# Mutating a nanobody against a polymerase beta nucleotidyltransferase domain

The surface this nanobody covers is formed by two helical stretches and the loop that follows one of them, with exposed hydrophobic side chains lying beside charged ones. It belongs to a polymerase beta nucleotidyltransferase domain-containing protein from Bacteroidota, of which our sequence may be just one domain. All structures and binding effects here are computed, not measured.

Target sequence: MSDKSEYGLLVEDLELIISILEKNDRIKEIVLFGSRAKGNYSDGSDIDLALKGDNLELRDLTNVKIDLDGLLIPNKIDLVIFNRITEKALIEHIQRVGIVLYKRV

Starting nanobody: QVQLQESGGGLVQAGGSLRLSCAASGQTSSILRMGWFRQAPGKEREFVALILSRDGSTYYADSVQGRFTISRDNAETTVYLQMNSLKPEDTAVYYCAALVVLTGSSPPFKSYWGQGTQVTVSS

Predicted complex (target, then binder):
Amino acid sequence: MSDKSEYGLLVEDLELIISILEKNDRIKEIVLFGSRAKGNYSDGSDIDLALKGDNLELRDLTNVKIDLDGLLIPNKIDLVIFNRITEKALIEHIQRVGIVLYKRV
Amino acid sequence: QVQLQESGGGLVQAGGSLRLSCAASGQTSSILRMGWFRQAPGKEREFVALILSRDGSTYYADSVQGRFTISRDNAETTVYLQMNSLKPEDTAVYYCAALVVLTGSSPPFKSYWGQGTQVTVSS
Repeated sequence: MSDKSEYGLLVEDLELIISILEKNDRIKEIVLFGSRAKGNYSDGSDIDLALKGDNLELRDLTNVKIDLDGLLIPNKIDLVIFNRITEKALIEHIQRVGIVLYKRV
Repeated sequence: QVQLQESGGGLVQAGGSLRLSCAASGQTSSILRMGWFRQAPGKEREFVALILSRDGSTYYADSVQGRFTISRDNAETTVYLQMNSLKPEDTAVYYCAALVVLTGSSPPFKSYWGQGTQVTVSS
């Protein structure tokens, strides 16, 4: 049996995702949100990630998305830049239930 | 290095079946997972099916669940995609892919892709 995290994701998948995202020095923090962070996910649920960092721009998402698509992970990975979110309900959700998967020291 | 060779593509009537094969060669002991992706003209490449080397666990896109089955041979160097109840919407180039561990690299893995095999489902 492949090892699972408490968020229903393979530990291997989380390690692969983090290894891609940490290559971009502008990404300082990766926060899991959505159904997997709330605990009401299914196996097919998306992997929702909010990225925090200084001066993150949409081109940062485009570059990492290409590399993430190469990881052969079955789940859809959705990326948002935390500081560009305008929906207050989404900001509150991430602040309330978000789980920090990675933080650069 | 890993090389991937797809075979089994072709023309088939709607409702029919087809079996794709992907033979891996080279440093195959370092393969973490193998899978199938497909791309129709004018569309993004999409996930179809995946099998993990560690325990043989399988995963499928919702659009093929219950119709397609991924499996592997006893040597675990060839994977198969059995495609049943084919629909015109399944028409695409099907690519085999493998994710390989690269010890000492950053990132410590790399994906390898086959050349693709055409599947055409006629109405």

Numbering runs sequentially along each chain, without an antibody numbering scheme. In the starting model, the binder's R33 pairs with the target's E12 and D13, while its L99 and F109 cover the hydrophobic patch around target L16 and L71. Binder framework residues F37, F47 and W113 lie against the target loop carrying L72 and P74.

Each candidate is built on and compared with the parent sequence, meaning the best design so far. Mutations are always in the binder.

## L99→Y + F109→E

Both positions are in CDR3: L99 touches the target's L16, L71 and L72, and F109 touches L16, I20 and L71. Together, the mutations are predicted to disfavor complex formation strongly. No reliable bound arrangement emerges. A bulkier ring and a carboxylate could each disrupt this hydrophobic patch, and their effects cannot be separated.

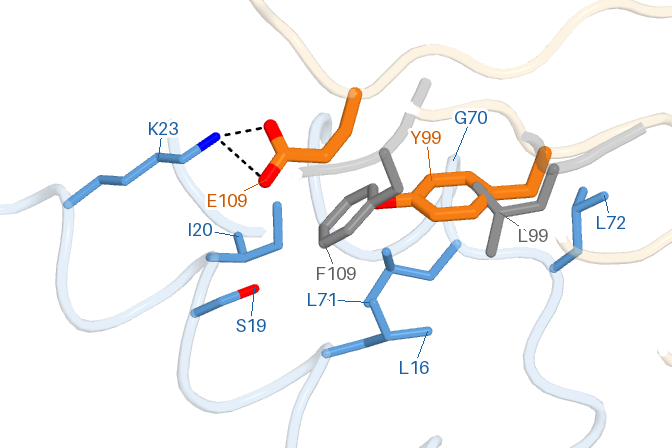
L99→Y + F109→E near target L16, I20, L71 and L72, with old side chains in gray, new ones in orange and target residues in blue. Throughout, dashed lines are the polar contacts of just the one model drawn; a bond that most other predictions lack is treated as absent in the text.

## R33→I

R33, in CDR1, forms salt bridges with target E12 and D13, rests against L72 and hydrogen-bonds to its backbone. Following this mutation, the binder is predicted to bind far less tightly. The model cannot place it with confidence, plausibly because isoleucine offers neither a charge nor a side-chain hydrogen-bond donor.

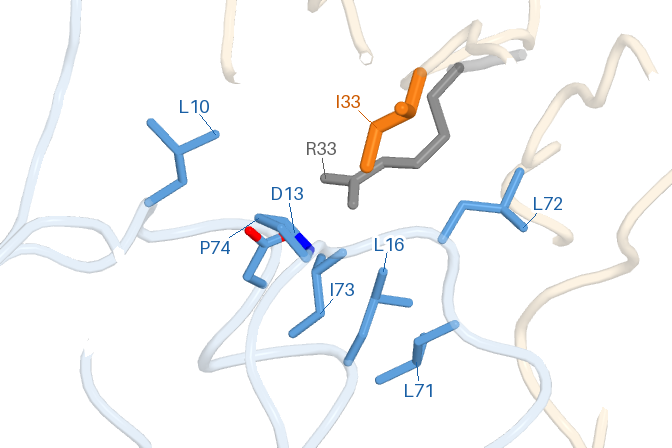
R33→I with target D13, L16, L71 and L72.

## R54→V + A97→M

R54 in CDR2 only grazes the target's M1 and S2, while A97 in CDR3 touches L72. Modeling suggests that the binder loses affinity with this pair. V54 brushes M1, and M97 reaches G70, L71 and L72, but binder L99 and W113 lose their contact with L72. Methionine may crowd its neighbors, although the lost arginine could also matter.

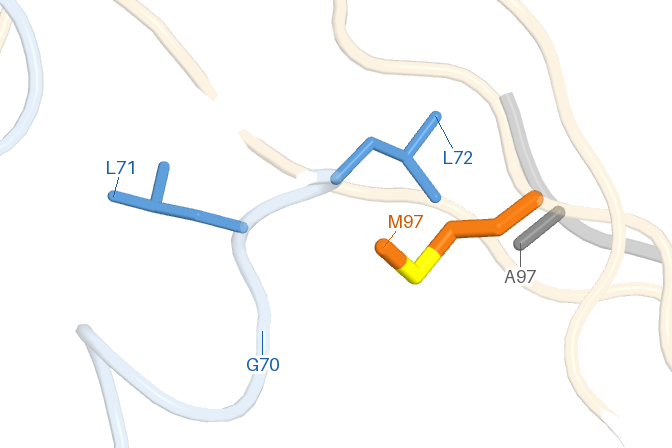
A97→M with target G70, L71 and L72.

## L99→D

L99 sits against the target leucines L16, L71 and L72. With aspartate in its place, the binder is expected to bind much worse. There is no dependable model of the complex. Burying a carboxylate among leucines would strip away its water without supplying a partner for the charge.

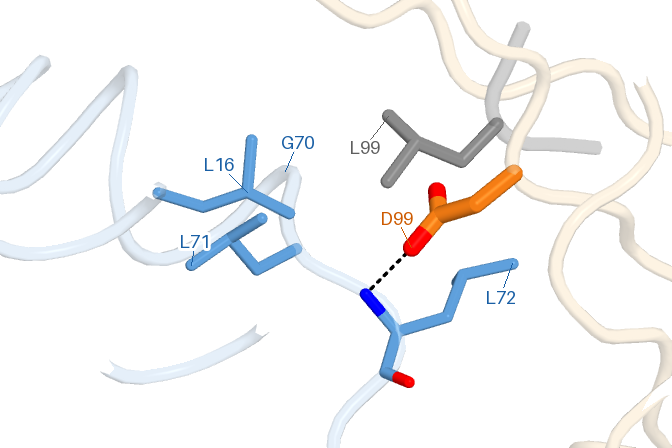
L99→D with target L16, G70, L71 and L72.

## R33→K + F109→W

R33 links the target's E12 and D13 to the L72 backbone, and F109 spans L16, I20 and L71. Introduced together, these conservative mutations are a predicted setback for binding. K33 keeps D13 and hydrogen-bonds to the L71 and L72 backbone, but gives up E12, which pairs with binder R54 instead. W109 touches only L16. Lysine seems a partial stand-in and the indole a poorer fit, but either could account for the loss.

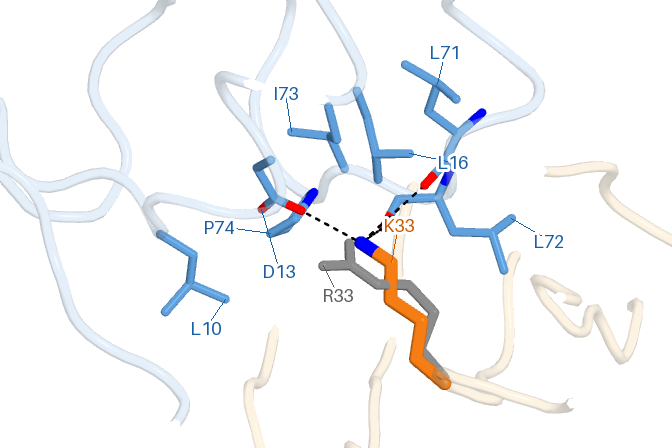
R33→K with target D13, L71 and L72.

## R33→N + P107→I

Here the arginine facing target E12 and D13 changes along with P107, a CDR3 residue resting on target K23. Introducing both sharply decreases the predicted affinity. No convincing complex is obtained. Asparagine is short and neutral, which may be explanation enough, so we learn little about the proline.

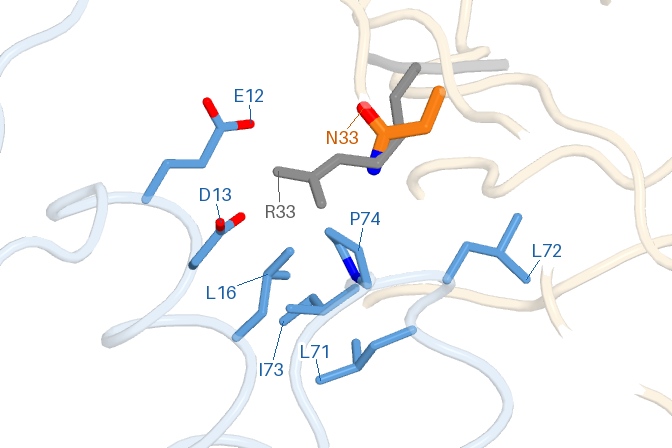
R33→N with target E12, D13, L71 and L72.

## A97→I

The methyl group of A97 touches only target L72. Isoleucine here is predicted to favor complex formation, and this candidate becomes the parent sequence.

I97 contacts both G70 and L72, and the surrounding interface adjusts. Binder R33 adds a hydrogen bond to the L71 backbone, while framework F37 meets target D69 and R45 forms a salt bridge with it. Binder L99 and W113 release L72, and D55 loses a hydrogen bond to target S2. A compact, branched side chain probably fills space that alanine leaves empty.

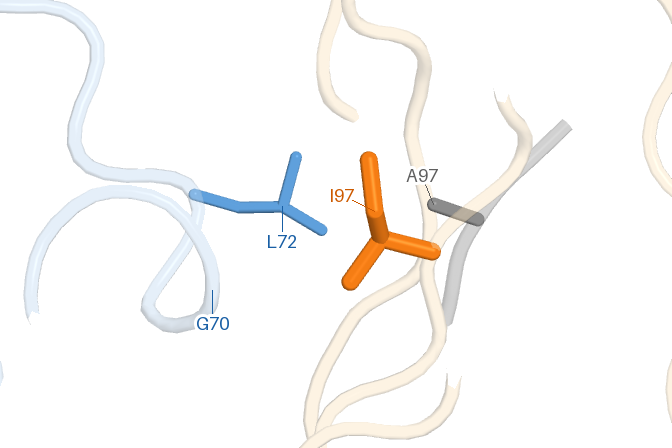
A97→I with target G70 and L72.

## S57→R + V101→R

Neither S57 in CDR2 nor V101 in CDR3 makes a persistent contact with the target. Following the two mutations, the binder is expected to bind more tightly, and both are carried forward. R57 forms a salt bridge with target D3, while R101 still has no stable partner. That ion pair is an attractive explanation, but neither arginine is tested alone.

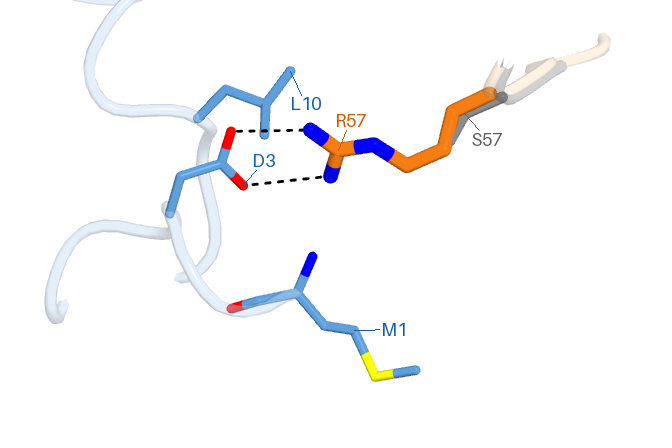
S57→R with target M1, D3 and L10.

## F109→Y

In the parent sequence, F109 lies across target L16, S19, I20 and L71. Modeling suggests that the binder loses affinity when this ring gains a hydroxyl. Y109 keeps all those contacts and adds a hydrogen bond to S19, so the contacts alone do not explain the result. Perhaps the bond fails to repay the cost of desolvating the hydroxyl.

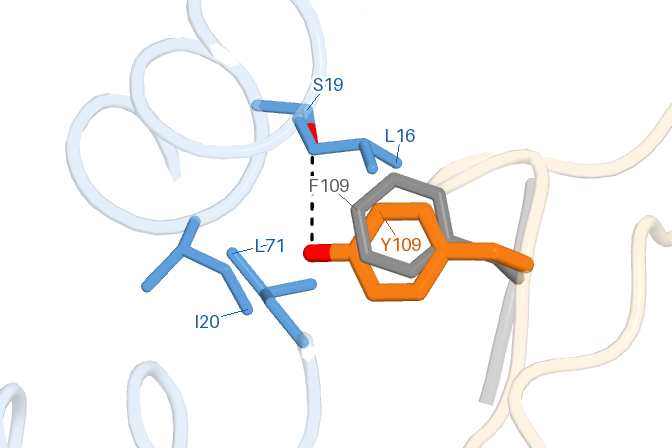
F109→Y with target L16, S19, I20 and L71.

## Y59→H

Y59 in CDR2 rests on target P74. With histidine in place, the binder is predicted to bind worse. H59 still touches P74, leaving no obvious cause, though a smaller, more polar ring may cover the proline less well.

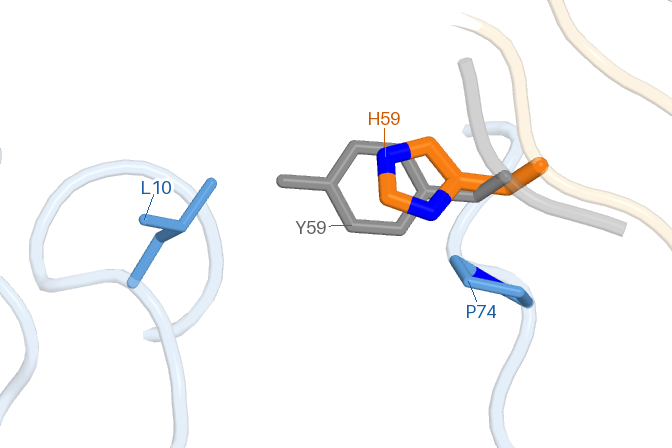
Y59→H with target L10 and P74.

## I97→A + F109→Y

I97 contacts target G70 and L72, and F109 covers L16, S19, I20 and L71. This combination is a large predicted setback for binding. A97 retains only L72, and Y109 only L16. Binder L99 and W113 return to L72, but the hydrogen bond from R33 to L71 disappears, as do the contacts of F37 and R45 with D69. The loss exceeds that from tyrosine alone, suggesting that isoleucine helps seat the whole interface.

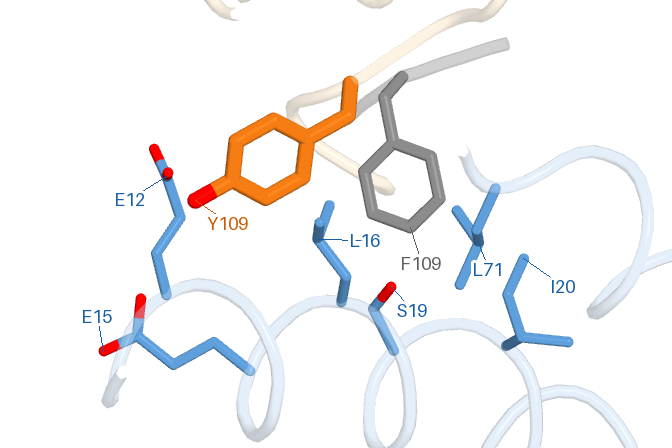
F109→Y with target L16, S19, I20 and L71.

## I97→T + L99→W

These CDR3 neighbors share the target's helix end, with I97 on G70 and L72, and L99 on L16 and L71. Introducing the pair greatly decreases the computed affinity. The binder finds no well-defined position. Threonine adds polarity and tryptophan considerable bulk, and either might spoil a close hydrophobic fit.

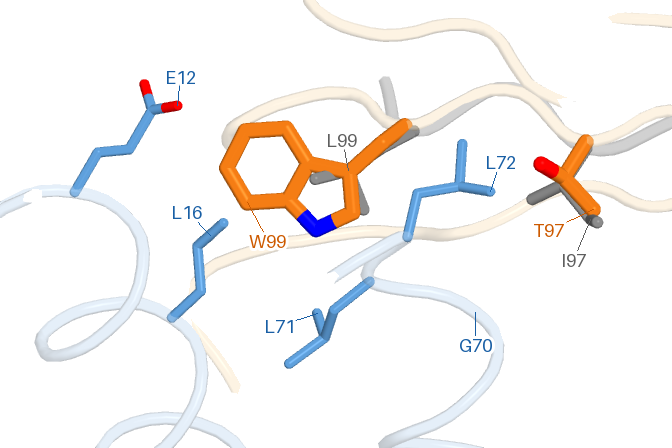
I97→T + L99→W, overlaid on the parent's pose, with target L16, G70, L71 and L72.

## L50→V

L50, in CDR2, touches target L72 in the current parent sequence. Shortening it to valine is expected to favor complex formation, and the mutation is kept. V50 still contacts L72, while binder F47 gains target I73 and Y59 gains L10. The smaller side chain may let these aromatic neighbors settle closer to the target.

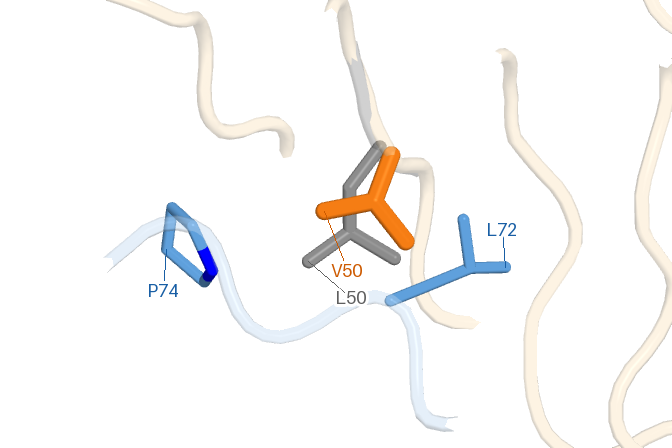
L50→V with target L72 and P74.

## L99→Q

L99 now contacts target L16 and L71. Following its replacement by glutamine, the binder is predicted to bind much less tightly. Q99 only skims L16, L71 and L72, and the R33–L71, R45–D69 and Y59–L10 contacts (binder residue first) are lost. New links from binder R54 to D3 and from S111 to the G70 backbone do not compensate. Even an uncharged polar group appears ill suited to this patch.

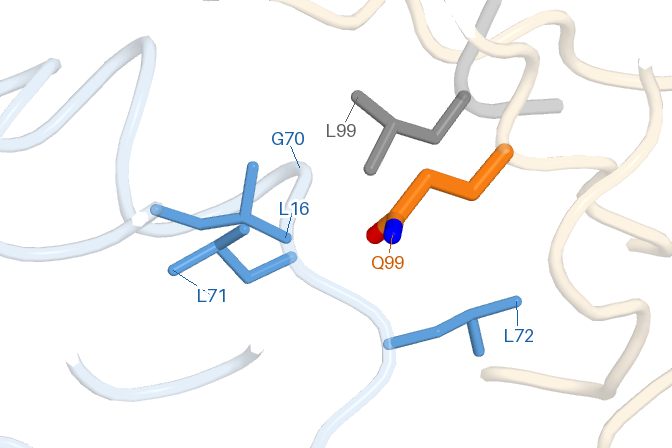
L99→Q with target L16, G70, L71 and L72.

## M34→F + I97→N

M34 in CDR1 has only a glancing contact with target L72, whereas I97 sits against G70 and L72. Modeling suggests that the binder loses affinity upon this double mutation. F34 remains peripheral, N97 keeps only L72, and binder W113 loses its contact with G70. Poorer packing at position 97 is a reasonable guess, though the phenylalanine may contribute.

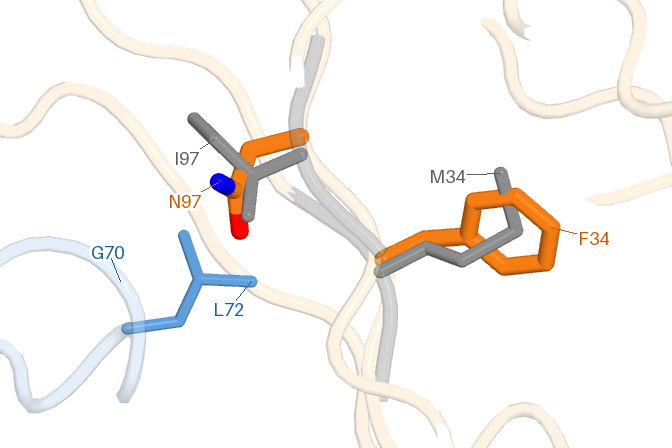
M34→F + I97→N with target G70 and L72.

## R33→M

R33 now engages target E12, D13 and the backbone of both L71 and L72. With methionine there, the binder is expected to bind far worse. No trustworthy pose is found. Methionine is long and flexible, so the missing ingredient is probably the charged, hydrogen-bonding tip, in keeping with the isoleucine and asparagine candidates.

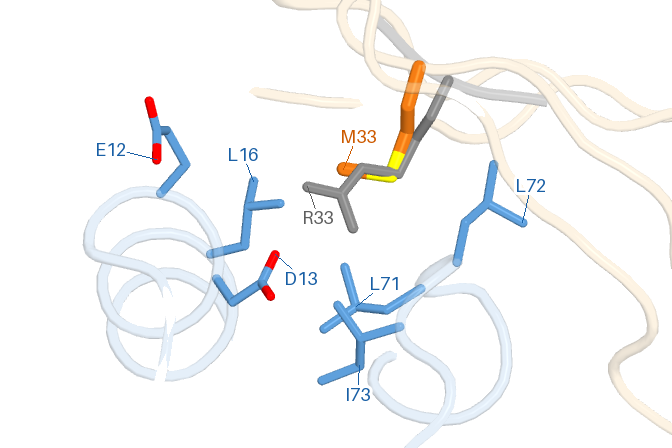
R33→M with target E12, D13, L71 and L72.

## I97→A

I97 still contacts target G70 and L72, now in a binder carrying V50. Introduced alone, the reversion to alanine is a predicted setback for binding. A97 touches only L72, and binder Y59 loses L10, although S111 gains a hydrogen bond to the G70 backbone. The extra hydrophobic volume seems to matter in this background too.

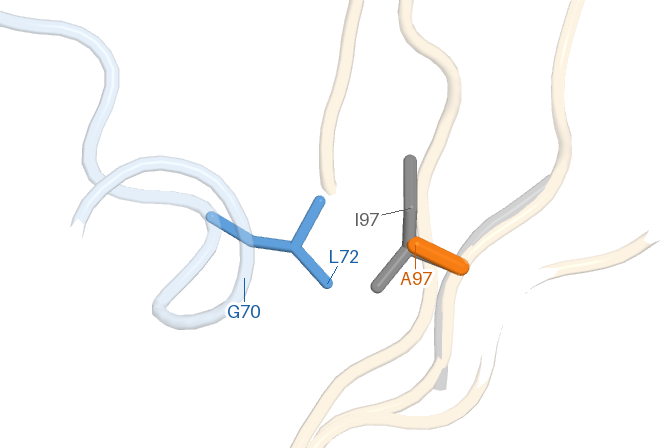
I97→A with target G70 and L72.

## S106→W

S106 lies in CDR3 at the rim of the interface, just brushing target K23. Introducing tryptophan leaves the predicted affinity essentially unchanged, and the parent sequence stays. W106 lies against target E22 and hydrogen-bonds to it. Contacts at such an exposed edge may do little more than replace those with water.

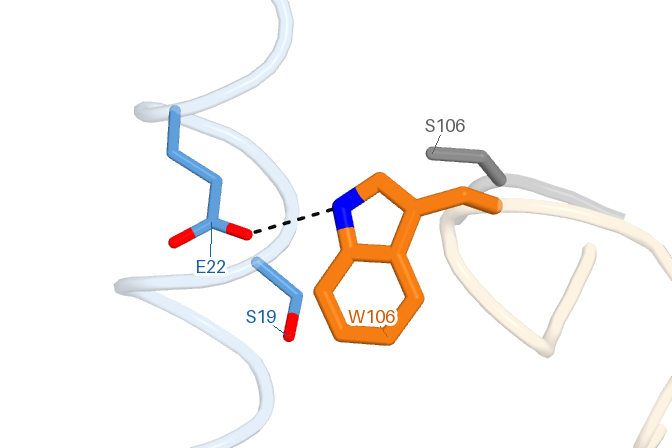
S106→W with target S19 and E22.

## I97→R

I97 occupies the space beside target G70 and L72, close to D69. Arginine here is predicted to disfavor complex formation by a wide margin. R97 touches L72 and hydrogen-bonds to the D69 backbone, but forms no salt bridge. Binder R33 loses its bond to L71, F37 loses D69 and F47 loses L72. A long, charged side chain probably disturbs the packing around the loop.

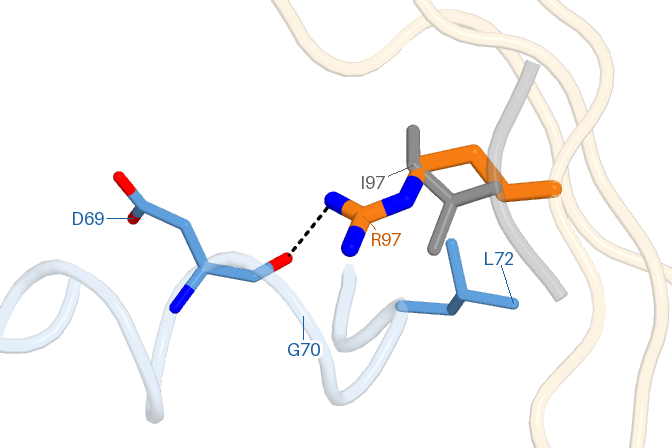
I97→R with target D69, G70 and L72.

## The resulting design

The best design carries L50→V + S57→R + A97→I + V101→R. Its interface is modeled with confidence, and it is predicted to bind far better than the starting nanobody.

Final sequence: QVQLQESGGGLVQAGGSLRLSCAASGQTSSILRMGWFRQAPGKEREFVAVILSRDGRTYYADSVQGRFTISRDNAETTVYLQMNSLKPEDTAVYYCIALVRLTGSSPPFKSYWGQGTQVTVSS

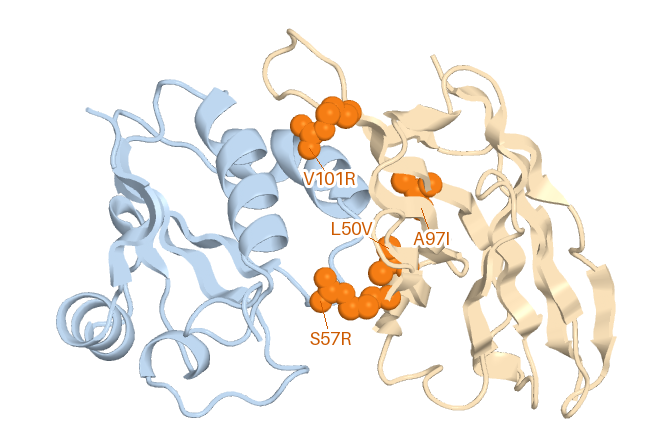
The whole final complex, with the target in pale blue, the binder in pale orange and side chains that differ from the start as orange spheres.

## What this target wants from a binder

The predictions favor a close hydrophobic fit around the target's L16, L71 and L72, secured by a positive charge facing E12 and D13. Arginine at binder position 33 supplies that charge and also hydrogen-bonds to the target backbone. Leucine at 99 and phenylalanine at 109 cover the hydrophobic helical patch, and isoleucine at 97 fits against G70 and L72.

Around the target loop, the models prefer valine to leucine at binder position 50 and tyrosine to histidine at 59. Framework F37, F47 and W113 complete the packing, and R45 pairs with target D69, although none of these is mutated here. The arginines at 57 and 101 are favored as a pair, with only R57 making a steady contact, to target D3.

The predictions argue against neutral residues at 33, polar or charged ones at 97 and 99, and even an added hydroxyl at 109. Larger rings at 99 and 109 also fare poorly, though only tested in combination with other mutations. An extra hydrogen bond is no guarantee of better predicted binding, whether at the rim or within the hydrophobic center.